# Designing a nanobody against the flagellar protein FliJ

Target, flagellar FliJ protein: MNTRTLNMIFKLKEWEEELEKQKFAKIMSDRRKIEMYMRELEERFSSGFSSCSFFTSEELTSIYNEIQYLIAQLMETEKILQKIDEELEKQRQAYEEAFKEKKKIEQLNDKLIGKIKNEREKLEEKIAADIFTSRIRSG

Starting nanobody (numbered sequentially, like the target): EVQLVESGGGLVQAGGSLRLSCVASGIPLSILSLAWYRQPPGNERDWVATIEDDETEYADSVKGRFTVSRDNAKNTLYLQMNSLEPEDTATYYCWDRVLNIWGQGTLVTVSS

Backbone model:
Amino acid sequence: MNTRTLNMIFKLKEWEEELEKQKFAKIMSDRRKIEMYMRELEERFSSGFSSCSFFTSEELTSIYNEIQYLIAQLMETEKILQKIDEELEKQRQAYEEAFKEKKKIEQLNDKLIGKIKNEREKLEEKIAADIFTSRIRSG
Amino acid sequence: EVQLVESGGGLVQAGGSLRLSCVASGIPLSILSLAWYRQPPGNERDWVATIEDDETEYADSVKGRFTVSRDNAKNTLYLQMNSLEPEDTATYYCWDRVLNIWGQGTLVTVSS
Repeated sequence: MNTRTLNMIFKLKEWEEELEKQKFAKIMSDRRKIEMYMRELEERFSSGFSSCSFFTSEELTSIYNEIQYLIAQLMETEKILQKIDEELEKQRQAYEEAFKEKKKIEQLNDKLIGKIKNEREKLEEKIAADIFTSRIRSG
Repeated sequence: EVQLVESGGGLVQAGGSLRLSCVASGIPLSILSLAWYRQPPGNERDWVATIEDDETEYADSVKGRFTVSRDNAKNTLYLQMNSLEPEDTATYYCWDRVLNIWGQGTLVTVSS
């Protein structure tokens, strides 16, 4: 495999890694929006009912219904977060794999470039020695 | 349980308009990422339009004729379809990317 082919593969892997990174970031953004909604529900639950001294039966029914609504919403939101966390873990693994593949190709490319540089340096040293020897002989 | 229910489909003459609705239940629409798809008779589902964080995108075949919007107070996604063509005949579905859930669909038939 030549250096141009390996560099093309590296650029492809770099692009694939960036795609996976962007997918991961998008799911993190989804998670943040849902976390914010969950915090809003928790605030309504804790703040809404602590200061009332007397209730009518209609008021008690309304409070009960609001609490049940908030509990149901919190439970549903927790299920959604769990599903998103499962997807986030799958995407984290996909990003890690893309990163590892990119690094593997990078290491192979670096090895090949280093090999070529060493061979070129050895050739340049030999050419300089031959020029030096030629000048001494003729000179 | 989170559900999406489409409505507003029907028979319309070419050049006409329809507005489809997709009502979400079980969670605020504002935290979902929603799209419209359509399935012409005997064909695969095709993407139509997406709305995410008030950014909209449209398939080339509907651009300029269809408008997607949402009303968070009603927990409803809309698809306004203008200048309808017989090729727009399909079952229209709403879809949420975050949960990967689909509605049951609403049939739109455009007669020539």

Every structure here, and every gain, loss or tie, is a computational estimate rather than a measurement.

## 1. E52Q

The starting design is the first lead. Its CDR2 residue E52 forms a salt bridge with target K26 but also lies near the like-charged target D30. Where does the E52Q mutant land relative to the current lead?

Far below it, by prediction, with no reliable bound arrangement. Glutamine keeps the shape of glutamate and drops the charge, so in this design the attraction to K26 probably matters more than the repulsion from D30.

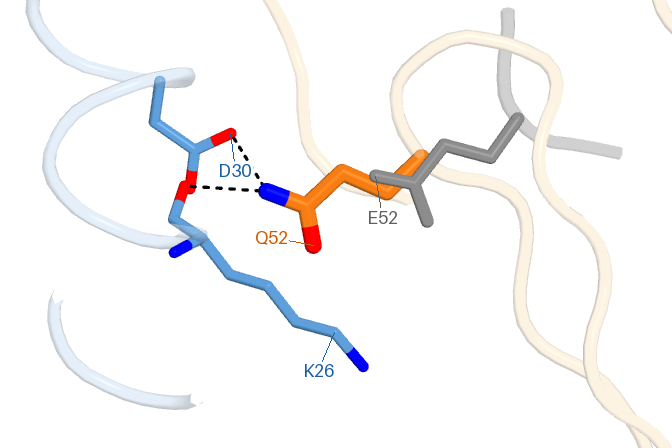
Binder E52Q beside target K26 and D30, with the old side chain gray, the new one orange and target residues blue. These views use one predicted model apiece and draw its polar contacts as dashes; a bond that most other predictions lack is treated as absent in the text.

## 2. L99D

In CDR3, binder L99 rests against target I80. What would you expect from L99D?

Expect much weaker binding. The mutant finds no convincing position on the target. Aspartate is short and charged, and likely a poor partner for the hydrocarbon side chain of I80.

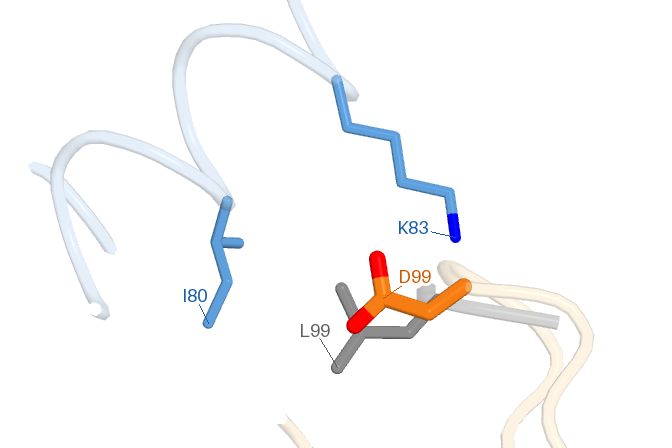
Binder L99D, overlaid on the earlier design's pose, with target I80 and K83.

## 3. I31V

Binder I31, in CDR1, packs against target I34 and Y37. Were the binder to carry I31V, how would it fare?

It is predicted to be on par with the current lead, which stays. Valine, one carbon smaller, still touches I34 but no longer reaches Y37. The loss may be cheap because binder P28 also covers Y37 in the lead.

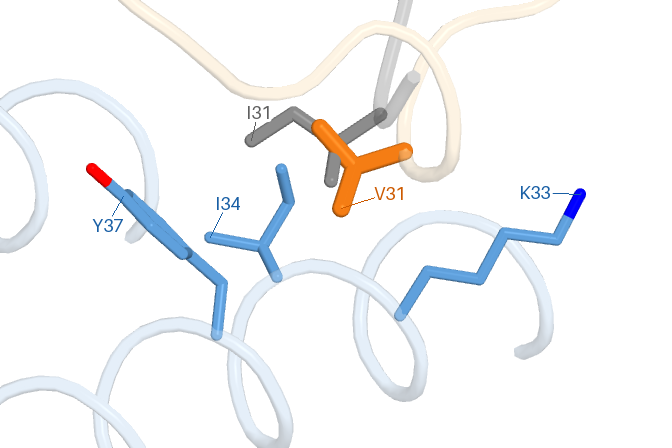
Binder I31V with target K33, I34 and Y37.

## 4. R97I

Binder R97, in CDR3, forms a salt bridge with target D30 and lies against target K26, despite their shared positive charge. Is the R97I mutant worse at binding than the current lead?

Yes, it is predicted to be far worse, and no dependable complex emerges. Isoleucine removes the repulsion from K26 but cannot pair with D30, which suggests that the salt bridge is worth more than the repulsion costs.

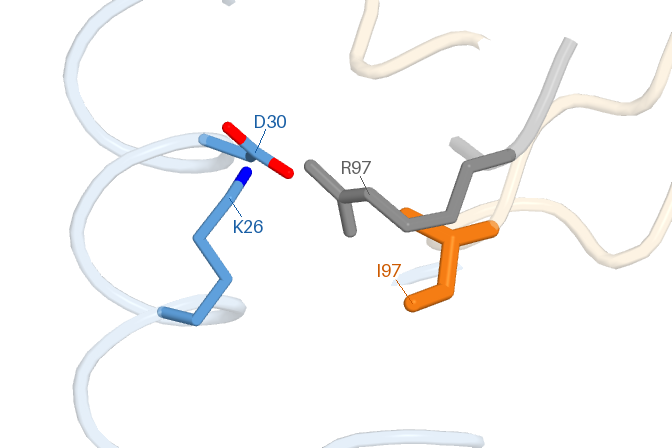
Binder R97I with target K26 and D30.

## 5. L99K

The replacement L99K puts a long, positively charged side chain where the binder's leucine meets target I80. Where does this mutant land?

Far below the current lead in predicted binding, without a well-defined placement. Both a negative and a positive residue have now fared badly here, so the likely requirement is an uncharged, hydrophobic partner for I80.

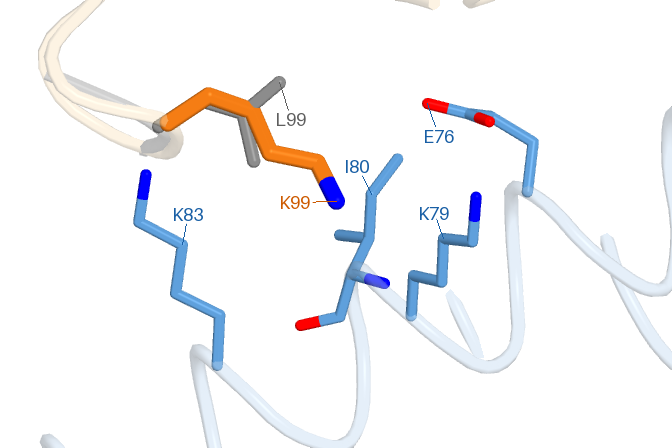
Binder L99K, overlaid on the earlier design's pose, with target E76, K79, I80 and K83.

## 6. G26A

Binder G26, in CDR1, makes a backbone hydrogen bond to target Q73. What would you expect from G26A?

Expect stronger binding, probably. Alanine keeps the hydrogen bond and adds packing against target E76. Its methyl group plausibly fills a small gap, and it may also steady the loop, since alanine is less flexible than glycine. G26A becomes the current lead.

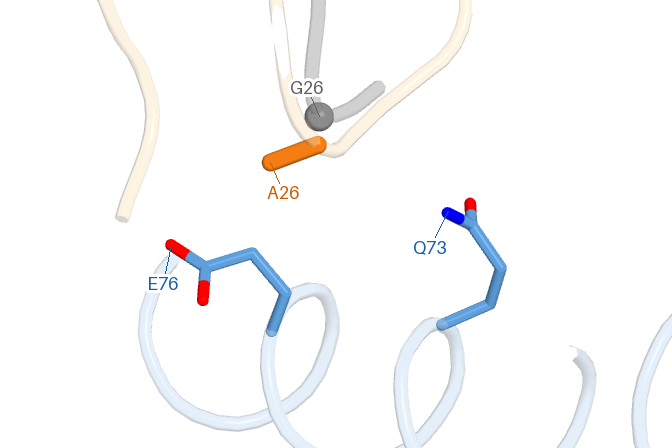
Binder G26A with target Q73 and E76.

## 7. S33Y

Binder S33, in CDR1, only grazes target K33. Were the binder to carry S33Y, how would it fare?

Likely far worse than the current lead, according to a prediction that yields no trustworthy pose. The bulky ring probably has no room here. A light contact need not mean that there is space to fill.

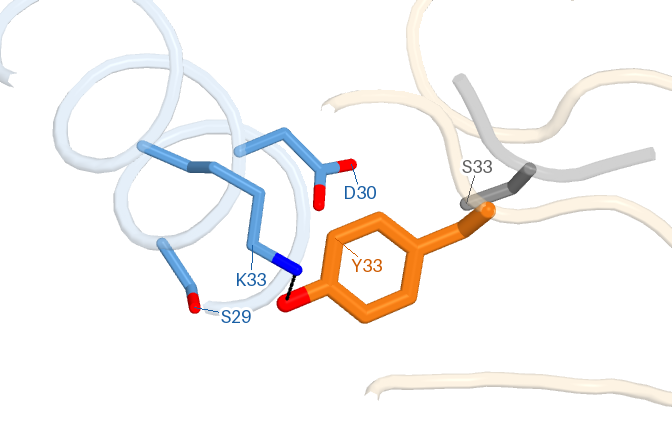
Binder S33Y with target S29, D30 and K33.

## 8. I27L

Binder I27, in CDR1, lies against target I80, and I27L moves the branch point of that side chain without changing its size. Is this mutant worse at binding than the current lead?

Yes, it is predicted to be worse. Yet leucine keeps I80 and adds target E76, while binder I31 gains target K33 and binder V98 gains target I84. These contacts do not explain the decline. Isoleucine's shape may simply seat the loop better.

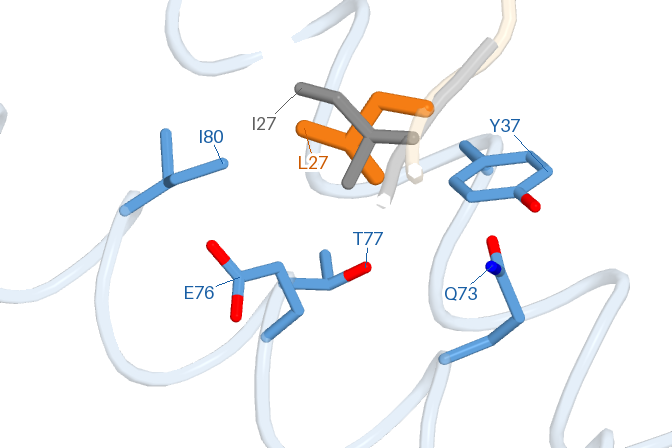
Binder I27L with target Y37, Q73, E76, T77 and I80.

## 9. R97N

The replacement R97N puts a short, neutral, polar side chain in place of the binder arginine that lies along target K26 and pairs with target D30. Where does this mutant land?

Below the current lead, by prediction. Asparagine holds no lasting contact with the target, and a new salt bridge between binder E52 and target K33 does not make up the difference. As with isoleucine, the missing reach and charge toward D30 are the likely cause.

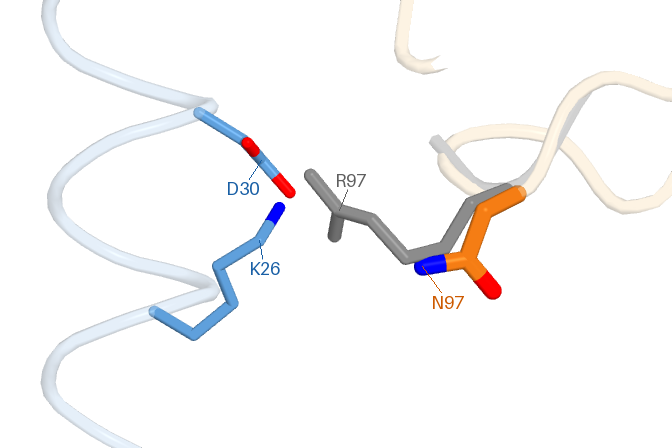
Binder R97N with target K26 and D30.

## 10. V98S

Binder V98, in CDR3, presses against target D30. What would you expect from V98S?

Expect binding to strengthen. Serine still touches D30 and also meets target I84. Elsewhere, binder S33 gains a hydrogen bond to D30 and binder L99 gains packing on I84, while binder E52 loses its salt bridge with target K26.

A small polar residue may suit the charged D30 better than valine does, and may let the neighboring loops settle closer. The current lead is now G26A+V98S.

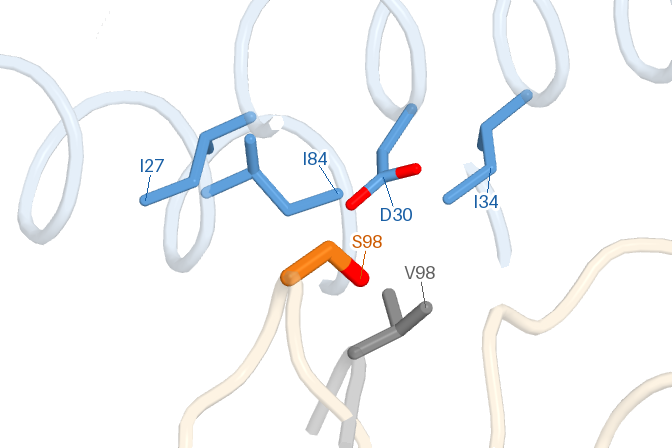
Binder V98S with target I27, D30, I34 and I84.

## 11. R97S

In this lead, binder R97 still pairs with target D30 and runs alongside target K26. Were the binder to carry R97S, how would it fare?

Far worse than the current lead, the prediction says. Serine only brushes K26 and D30. Binder S33 gains a hydrogen bond to K26, and binder E52 forms salt bridges with target K26 and K33, but these do not compensate. Each replacement tried for R97 gives up its pairing with D30, which points to that interaction as an anchor.

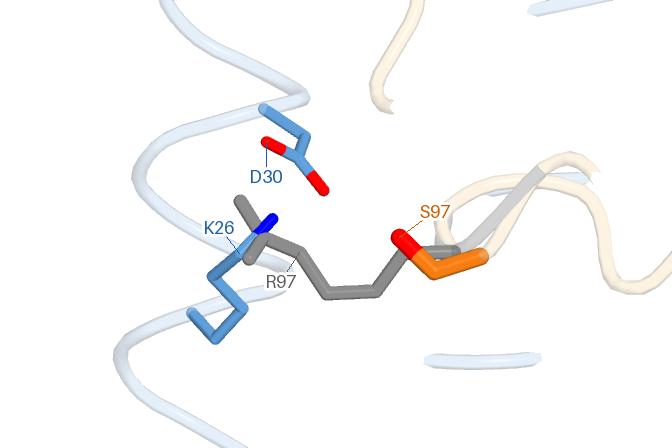
Binder R97S with target K26 and D30.

## 12. D53E

Binder D53, in CDR2, forms a salt bridge with target K33, and D53E lengthens the side chain while keeping its charge. Is this mutant worse at binding than the current lead?

No, it is predicted to be about equivalent, and the lead keeps D53. Glutamate makes only a glancing contact with K33, so the exact geometry of this pair seems to matter little. Whether the negative charge is needed remains untested.

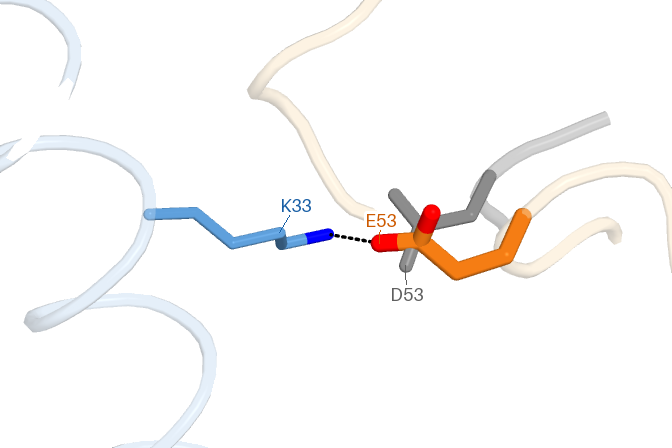
Binder D53E with target K33.

## 13. E52Q

This time E52Q is made in the G26A+V98S design, where binder E52 sits near target D30 and has no salt bridge with target K26. Where does the mutant land?

On par with the current lead in predicted binding, so E52 stays. Glutamine just skims D30. The same replacement was very costly in the starting design, probably because it broke a salt bridge that this lead already does without. A residue's value can depend on the design around it.

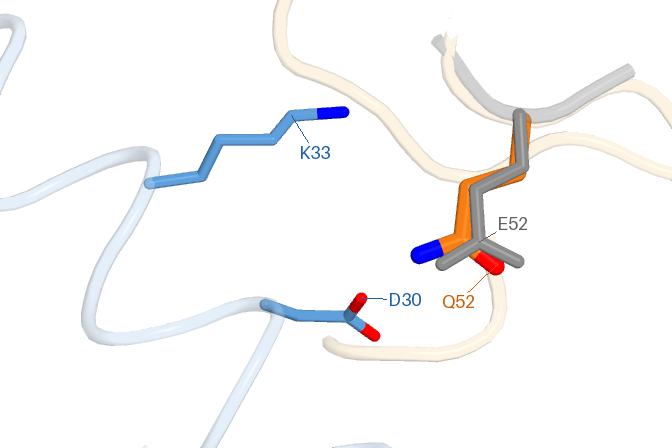
Binder E52Q with target D30 and K33.

## 14. I31L

Binder I31 packs against target I34 and Y37 in the current lead. What would you expect from I31L?

Expect stronger binding, most likely. Leucine keeps Y37 and gives up I34, so the contacts alone do not explain the gain. Its branched tip may fit the aromatic ring better, whereas the shorter valine missed the ring and brought no benefit. The current lead becomes G26A+I31L+V98S.

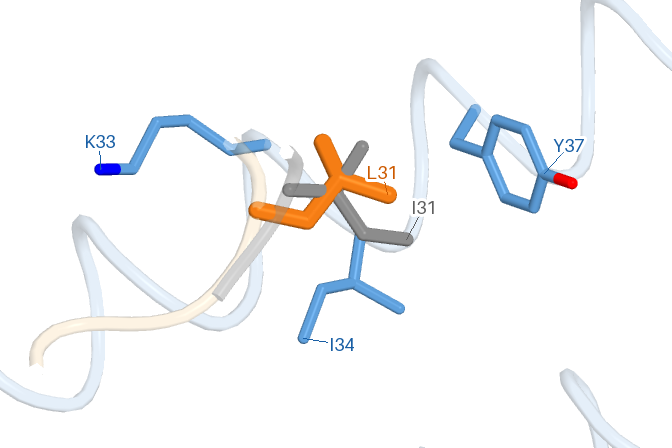
Binder I31L with target K33, I34 and Y37.

## 15. S30R

Binder S30, in CDR1, has no persistent contact with the target. Were the binder to carry S30R, how would it fare?

It is predicted to be on par with the current lead, which keeps its serine. Arginine does form a salt bridge with target E40. However, a pair exposed to water may gain little more than it pays to immobilize a long side chain.

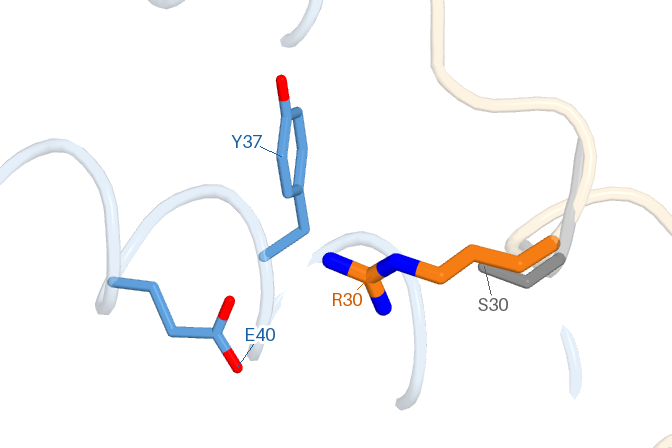
Binder S30R with target Y37 and E40.

## What the predictions favor against FliJ

The best design overall carries G26A+I31L+V98S: EVQLVESGGGLVQAGGSLRLSCVASAIPLSLLSLAWYRQPPGNERDWVATIEDDETEYADSVKGRFTVSRDNAKNTLYLQMNSLEPEDTATYYCWDRSLNIWGQGTLVTVSS

Its predicted binding is far better than that of the starting design, although confidence in the modelled interface is only moderate.

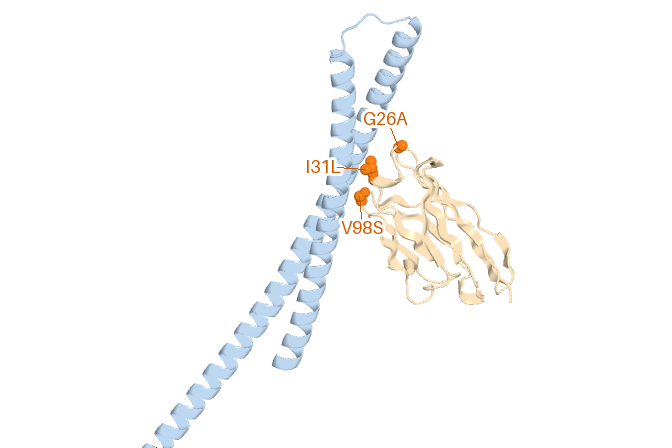
The final complex, with the target pale blue, the binder pale orange and the side chains that differ from the start as orange spheres.

The site is helical, with a hydrophobic patch bordered by charges. On the patch, the predictions favor nonpolar side chains of the right shape. Binder I27 meets target I34 and I80, binder P28 and L31 cover target Y37, and binder L99 lies against target I80, K83 and I84. Binder V2 also touches I80. Isoleucine is preferred to leucine at binder position 27, and the reverse holds at 31.

Around target D30, the predictions favor the long, positive R97 on the binder, with small serines at 33 and 98. At binder position 26, alanine adds packing on target E76 while keeping the backbone hydrogen bond to target Q73. Binder D53 pairs with target K33, though glutamate does about as well, and binder E52 seems to matter only when it pairs with target K26.

The predictions argue against a charge at binder position 99, a bulky ring at 33 and the loss of arginine at 97. They also warn against trusting extra contacts alone, since a new salt bridge to target E40 brings no clear gain.